Researcher: The target is hydrogenase maturation factor HypA from Methanothermobacter thermautotrophicus: MHELSMADAIVRTVIDAAEKNDAVEVLEVTVEIGQLTLLNPEQIEFMLDVLSEGTILEGARFNLEVVPVEIECECGYEGVVEADELDHFAPVIKCPACGGHEFHVRAGRECNVKNIKIEKKD

The starting minibinder is: QRRAELRARFNRSVLRAPPGEEFREEFYSPDPERGRRIVAAIVRHLEDDWDIEVEIDGNTIRLTFRRKQ

Predicted structure:
Amino acid sequence: MHELSMADAIVRTVIDAAEKNDAVEVLEVTVEIGQLTLLNPEQIEFMLDVLSEGTILEGARFNLEVVPVEIECECGYEGVVEADELDHFAPVIKCPACGGHEFHVRAGRECNVKNIKIEKKD
Amino acid sequence: QRRAELRARFNRSVLRAPPGEEFREEFYSPDPERGRRIVAAIVRHLEDDWDIEVEIDGNTIRLTFRRKQ
């Protein structure tokens, strides 16, 4: 389980960005979470709220966007693949066109701050 | 009130865990002061419903959560 570590990294990233932009308040934070991270969005949200207390982030709205898995398969398929959410510790991904495993994952591993909305003094 | 709301959210996020099972978190904190603040905040929000064991091994912090009876 890595929700706490990821939330901590997100909070530190947002605080650094807010300080560099002379923010007096952070209103909203949008976070991309790839489906392949297997992170529980509700636990991430809890951790983000707890870790924000006493910081410039206190009271900010966290919007968590789940990014689906996308592949580029050697068979020629390019597109979304549904991950097996019930198999948390051993997700199995197959190309929906050929059933093979010879593919490159193009999206679905993200964990990053996409956008922040701030208020400045000026 | 906000504390109770956050606690309810956490409890919902782990509803699939049976009573008595452990839930574990581990994180790396190179800043010991920040690491301790994070632990205190988590314990403060969850201690009414959870027994929380904390193990600190250098810069690695491990939390073990057991739901209270």
């Amino acid at each position: 389980m890595h929700e706490l570590s990821m939330a901590d990294a997100i909070v530190r990233t947002v605080i650094d960005a807010a300080e560099k932009n002379d923010a007096v308040e952070v209103l909203e934070v949008t976070v991309e979470i790839g489906q392949l991270t297997l992170l529980n969005p509700e636990q991430i949200e809890f951790m983000l709220d707890v870790l924000s207390e006493g910081t410039i982030l206190e009271g900010a709205r966290f919007n968590l966007e789940v990014v689906p898995v996308e592949i580029e398969c050697e068979c020629g398929y390019e597109g979304v693949v549904e991950a097996d959410e019930l198999d948390h510790f051993a997700p199995v991904i197959k190309c929906p066109a050929c059933g093979g495993h010879e593919f490159h994952v193009r999206a679905g591993r993200e964990c990053n701050v996409k956008n922040i909305k701030i208020e400045k003094k000026d | 009130q906000r504390r109770a709301e956050l606690r309810a959210r956490f409890n919902r996020s782990v509803l699939r865990a049976p009573p008595g099972e452990e839930f574990r978190e581990e994180f790396y904190s190179p800043d010991p002061e920040r690491g301790r603040r994070i632990v205190a905040a988590i314990v403060r929000h969850l201690e009414d419903d959870w027994d929380i064991e904390v193990e600190i091994d250098g810069n690695t912090i491990r939390l073990t959560f057991r739901r209270k009876q």

Modeller: All structures and binding outcomes here are computed, not measured.

Researcher: The first design makes F10L, F27V and I42L in the binder. F10 rests on target F46, F27 on target L4 and S5, and I42 on L4. Is this a weaker or stronger partner?

Modeller: Apparently neither, by prediction, so the start remains the running best. The pose shifts, with L10 against target Q43 and F46, V27 against L4 and D8, and L42 against V50. These nonpolar replacements seem to trade comparable contacts.

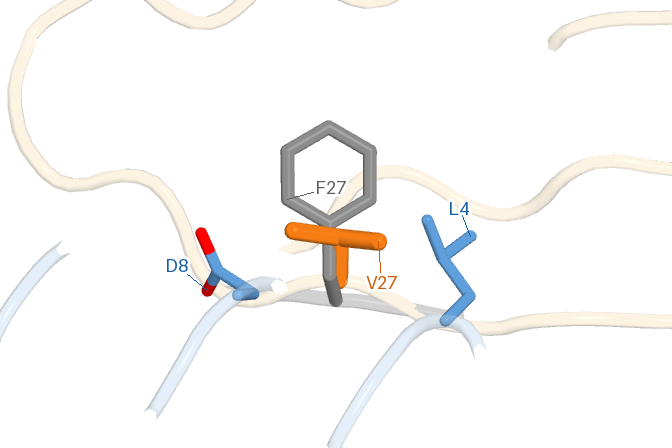
F27V near target L4 and D8, with the old side chain gray, the new orange and target residues blue. Only one of the repeated predictions is pictured each time, with dashes for its possible hydrogen bonds; the text follows the consensus of the predictions, so the two can differ.

Researcher: R9L replaces a salt bridge partner of target D49, and F27A removes the ring lying on target L4 and S5. Is affinity enhanced?

Modeller: Yes, predicted affinity is enhanced, and both mutations carry forward. L9 lies against target E42, E45 and F46, while A27 still reaches L4 and S5. Binder E25 gains hydrogen bonds to the backbone of target E3 and L4. Leucine may extend the nonpolar contact while alanine lets the first strand settle, but their contributions cannot be separated.

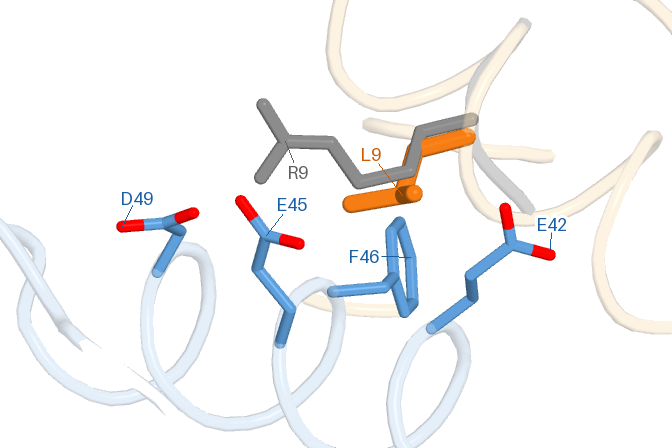
R9L with target E42, E45, F46 and D49.

Researcher: Next come S13T, E25T and R44K. S13 hydrogen-bonds to target N40 and Q43, E25 holds that target backbone, and R44 pairs with target E53. Is this a downgrade?

Modeller: Yes, a large predicted downgrade, with no reliable pose. Threonine's branching could crowd position 13, or its short reach could forfeit the bonds at 25.

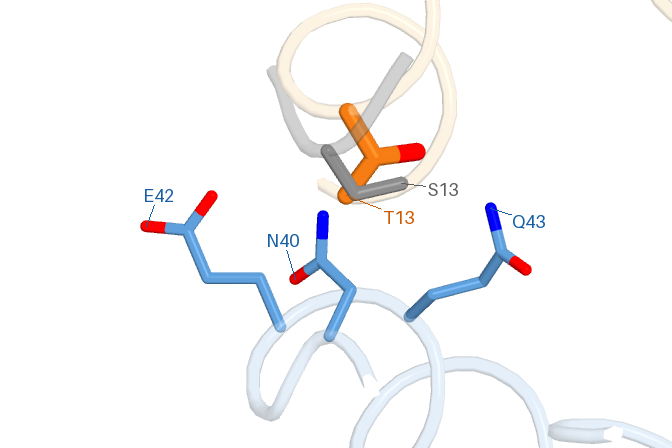
S13T with target N40, E42 and Q43.

Researcher: What about F10I, R34N and L46I? Binder F10 and L46 both touch target F46, and R34 forms a salt bridge with target D8. Weaker or stronger?

Modeller: Far weaker, the prediction suggests, and the binder cannot be placed with confidence. Losing the charge pair, reshaping the packing around target F46, or both could be responsible.

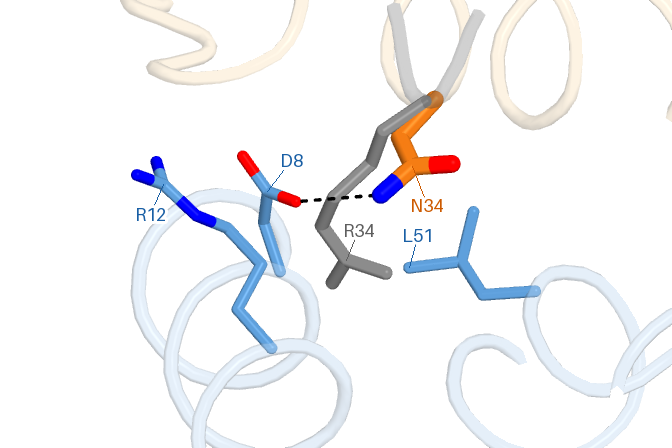
R34N with target D8, R12 and L51.

Researcher: L6V shortens a side chain touching target F46 and D49, and R34E reverses the charge facing target D8. Does affinity improve?

Modeller: No, it is predicted to fall sharply, leaving no dependable pose. Glutamate might repel target D8, and valine might fall short of F46.

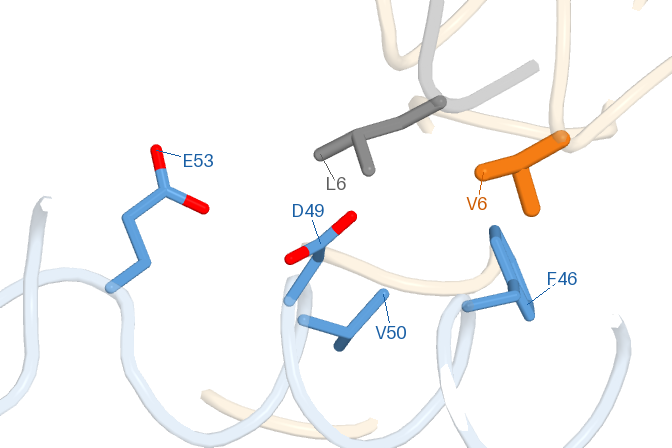
L6V with target F46, D49, V50 and E53.

Researcher: Take S13R, E25G and Y28E. S13 bonds to target N40 and Q43, E25 to the target backbone at E3 and L4, and Y28 grazes target S5 and D8. Should we consider this a downgrade?

Modeller: Yes, a severe one in the modelling, without a trustworthy pose. Glycine has no side chain to make those backbone bonds, and arginine may be too bulky at 13, though the cause is unresolved.

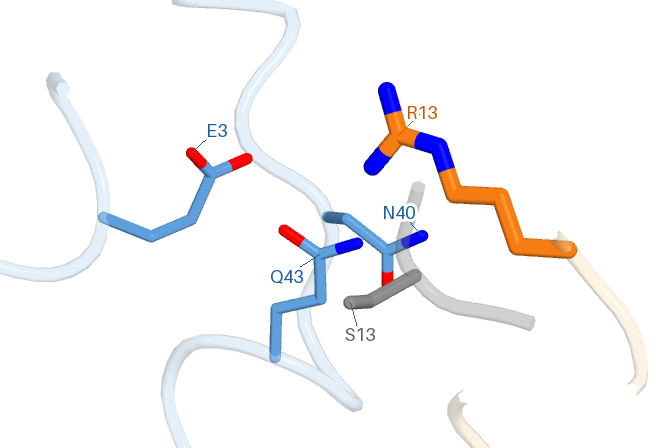
S13R with target E3, N40 and Q43.

Researcher: Another design combines L6Y, S13H and R16V. L6 sits on target F46 and D49, S13 on target E42 and Q43, and R16 brushes target N40 and E42. A weaker or stronger partner?

Modeller: Weaker, as modelled. The binder adopts a different pose, with Y6 hydrogen-bonding to target N21, K120 and the I116 backbone, while H13 and V16 make only glancing contacts. The larger rings may fit the original site poorly.

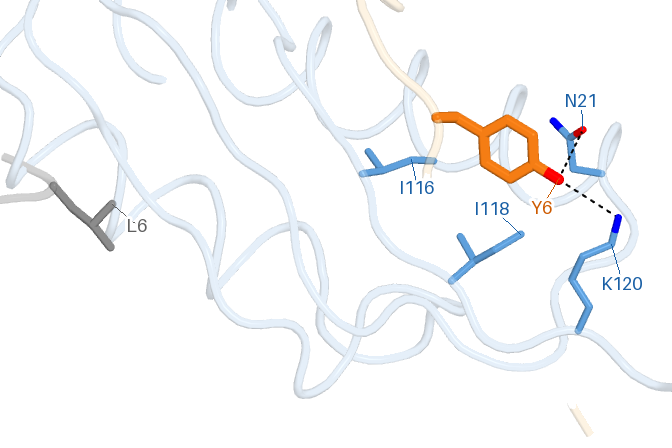
L6Y with target N21, I116, I118 and K120.

Researcher: Now S13G, V14S and S29M. S13 bonds to target N40 and Q43, V14 skims Q43, and loop residue S29 has no regular contact. Is affinity enhanced over the running best?

Modeller: Yes, enhanced in the prediction, and all three are kept. G13 retains the backbone bond to target N40, S14 still skims Q43, and M29 reaches target D8. Binder F10 also gains target Q43, and I42 gains target F46. Smaller side chains may seat the first helix better, or methionine's added contact may help.

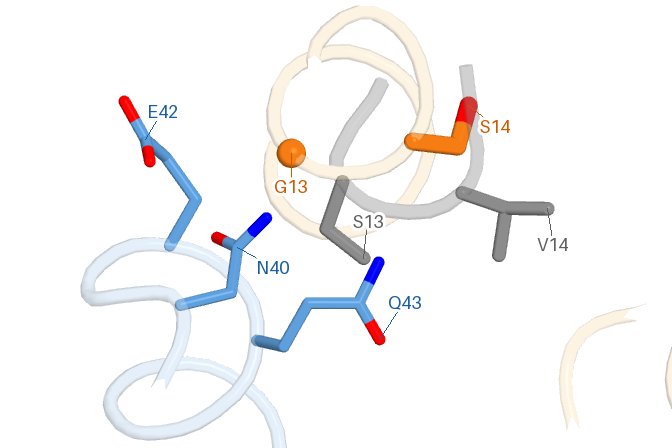
S13G and V14S with target N40, E42 and Q43.

Researcher: Consider R2N, L6R and E25I. R2 pairs with target D49, L6 touches target F46 and D49, and E25 bonds to the target backbone at E3 and L4. Is that a downgrade?

Modeller: Yes, a predicted downgrade. N2 loses contact, R6 adds a salt bridge to target E53, and I25 merely leans on target L4. The new bridge probably cannot repay the lost polar interactions.

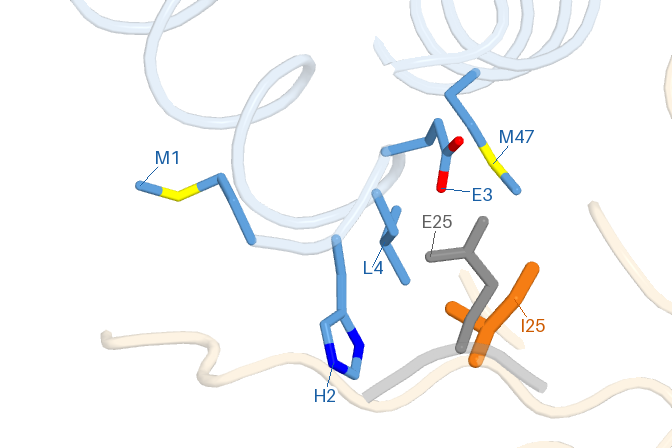
E25I with target M1, H2, E3, L4 and M47.

Researcher: And L6Y alone, replacing the leucine on target F46 and D49? Weaker or stronger?

Modeller: Weaker, it appears from the prediction. Tyrosine keeps both neighbours, while binder R2 switches from target D49 to E58. The contacts give no clear explanation, though leucine's shape may fit better.

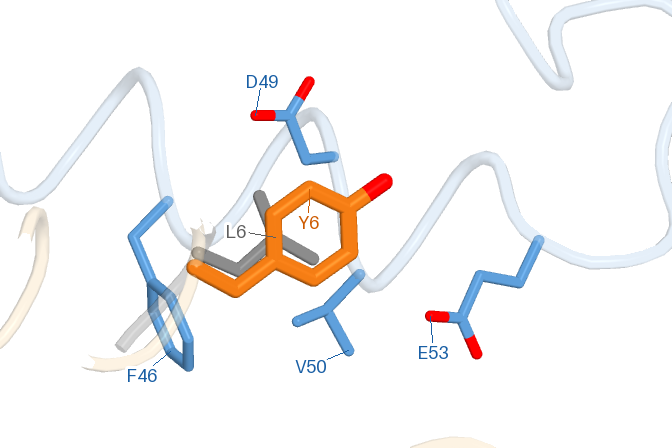
L6Y with target F46, D49, V50 and E53.

Researcher: With R2F, R34W and I38E, the old arginines pair with target D49 and D8 respectively, and I38 touches target L51. Is affinity enhanced?

Modeller: No, computed affinity is greatly diminished, and no convincing pose emerges. Removing two salt bridges and putting a charge beside a leucine could each contribute.

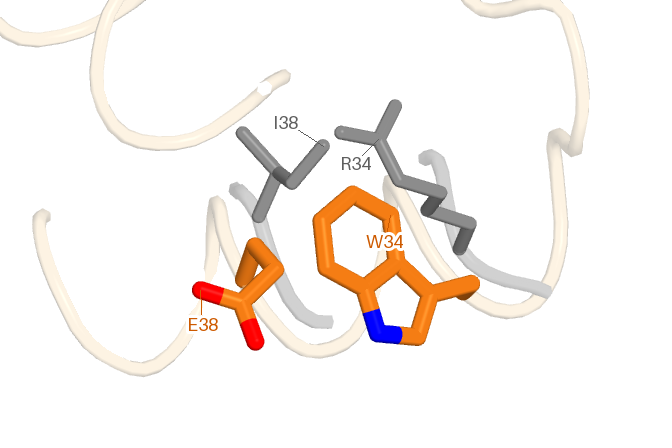
R34W and I38E, with no target residue close enough to draw.

Researcher: Next are M29N, R34V and L63I. M29 and R34 both engage target D8, and L63 just reaches target L4. Is this a step down?

Modeller: Yes, a modelled step down. I63 makes fuller contact with target L4, but N29 disengages and V34 only grazes target R12. Leaving target D8 without either partner is the likely cost.

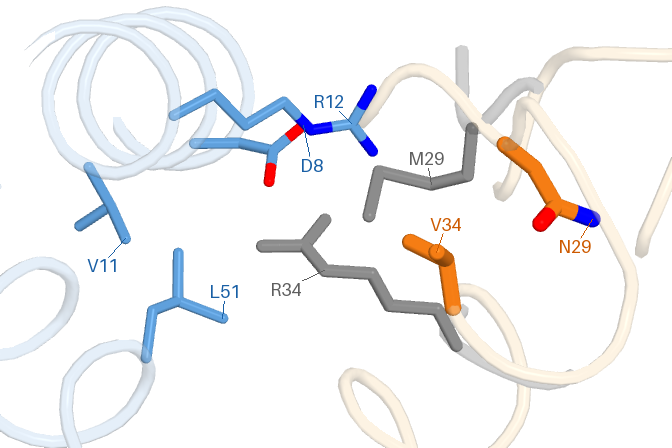
R34V and M29N with target D8, V11, R12 and L51.

Researcher: E25Q changes the glutamate that bonds to the backbone of target E3 and L4 while sitting near E3's negative charge. Is this partner weaker or stronger?

Modeller: Slightly stronger, by prediction, and it becomes the running best. Q25 keeps both backbone bonds, adds a hydrogen bond to target E3, and touches target L4 and M47. The neutral amide probably preserves reach while relieving repulsion.

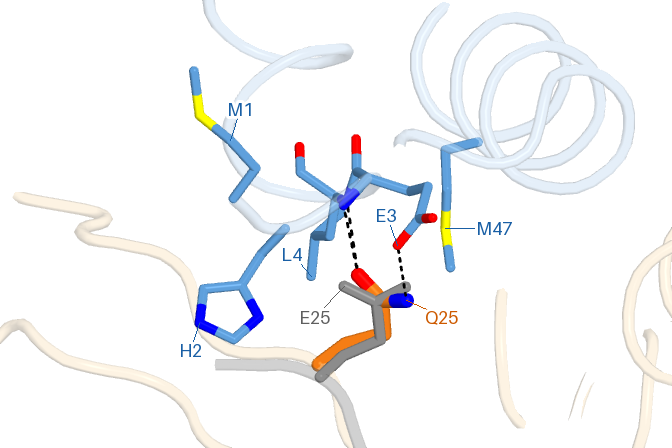
E25Q with target M1, H2, E3, L4 and M47.

Researcher: L15R, A17V and E53R alter two binder loop residues and one on its second strand, none in steady contact with the target. Does affinity rise?

Modeller: Yes, it is expected to rise, and all three carry forward. R15 forms a salt bridge with target E42, while V17 and R53 remain unengaged. That bridge is a plausible cause, though it is not isolated, and a more positive binder may suit this acidic surface generally.

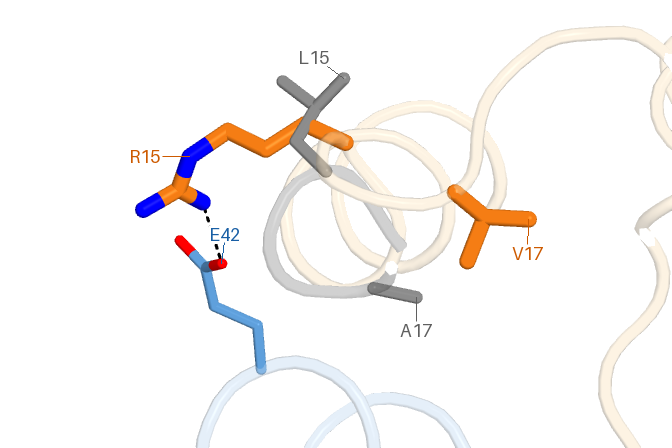
L15R and A17V with target E42.

Researcher: Binder R12 also pairs with target E42. Should R12E count as a downgrade?

Modeller: No, essentially a lateral move in the prediction, so arginine stays. E12 rests against target E42 despite their like charges. The old bridge seems dispensable, perhaps because binder R15 already supplies one.

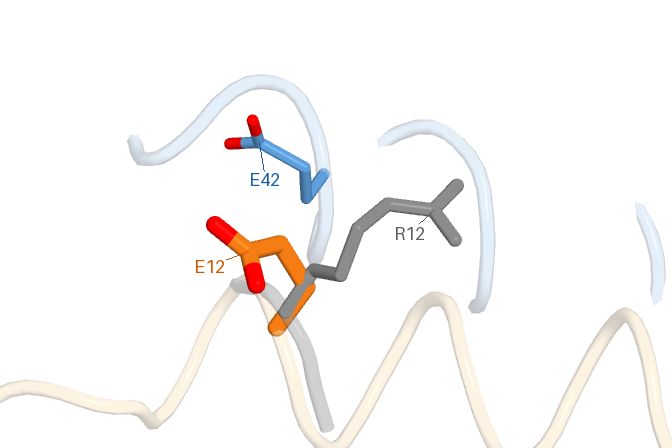
R12E with target E42.

Researcher: What of L9K with R12K? L9 lies on target E42, E45 and F46, and binder R12 pairs with E42. Weaker or stronger?

Modeller: Weaker, the modelling indicates. Yet K9 keeps those neighbours and adds a salt bridge to target D49, while K12 retains the bridge to E42. Since position 12 tolerates charge reversal, I suspect position 9, where partly burying a charge could cost more than the bridge returns.

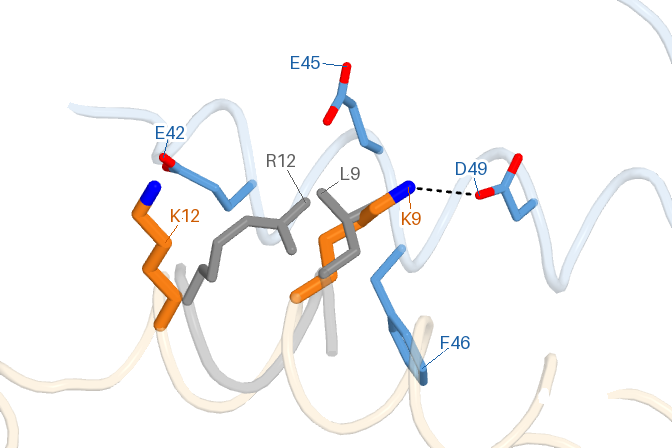
L9K and R12K with target E42, E45, F46 and D49.

Researcher: V39A trims a residue on the binder's second helix with no consistent target contact. Is affinity enhanced?

Modeller: Yes, slightly, as predicted, and the mutation is kept. A39 makes no steady contact either, but binder I61 now touches target L4, suggesting subtle repacking within the binder.

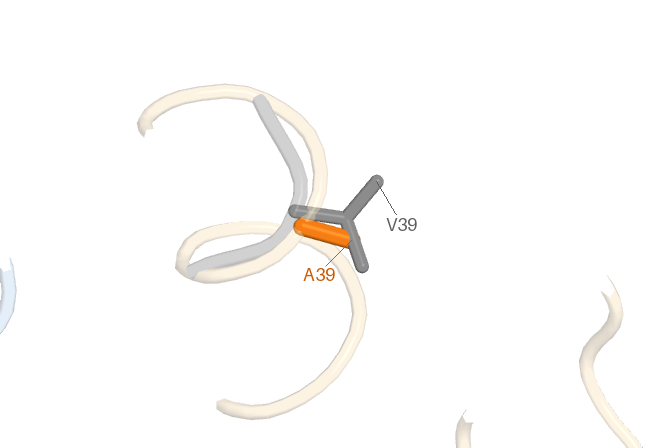
V39A, with no target residue close enough to draw.

Researcher: Which design is best overall?

Modeller: The one carrying R9L, S13G, V14S, L15R, A17V, E25Q, F27A, S29M, V39A and E53R, predicted to bind far better than the start, with a confident interface: QRRAELRALFNRGSRRVPPGEEFRQEAYMPDPERGRRIAAAIVRHLEDDWDIRVEIDGNTIRLTFRRKQ

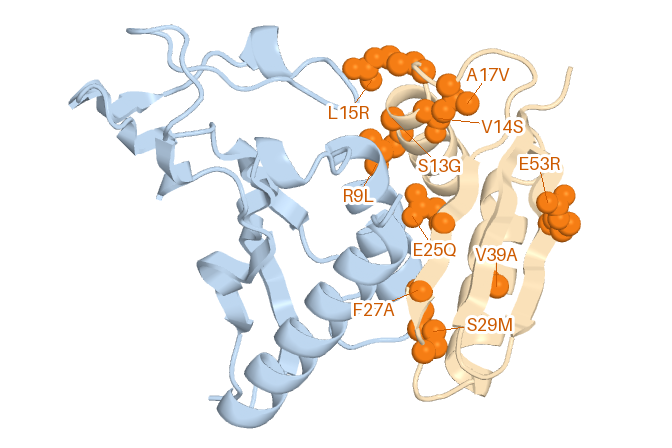
The final complex, with the target pale blue, the binder pale orange and side chains that differ from the start as orange spheres.

Researcher: What does this target want from a binder?

Modeller: The predictions favor nonpolar cover of target F46 by binder L6, L9, F10, I42 and L46, and of target L4 by binder A27, I42 and I61. They favor a neutral amide at binder 25 to bond with the backbone of target E3 and L4. Small residues at 13, 14 and 27 also appear suitable, though that evidence comes from combined mutations.

Around this core, the favored design pairs binder R34, R15 and R16 with target D8, E42 and D87 respectively, while binder H45 hydrogen-bonds to target E53. The predictions argue against tyrosine at binder 6 and, less directly, against charge at 9, bulk at 13, losing the hydrogen bonds at 25, or replacing R34. They give no support to trading the leucines beside target F46 for extra salt bridges.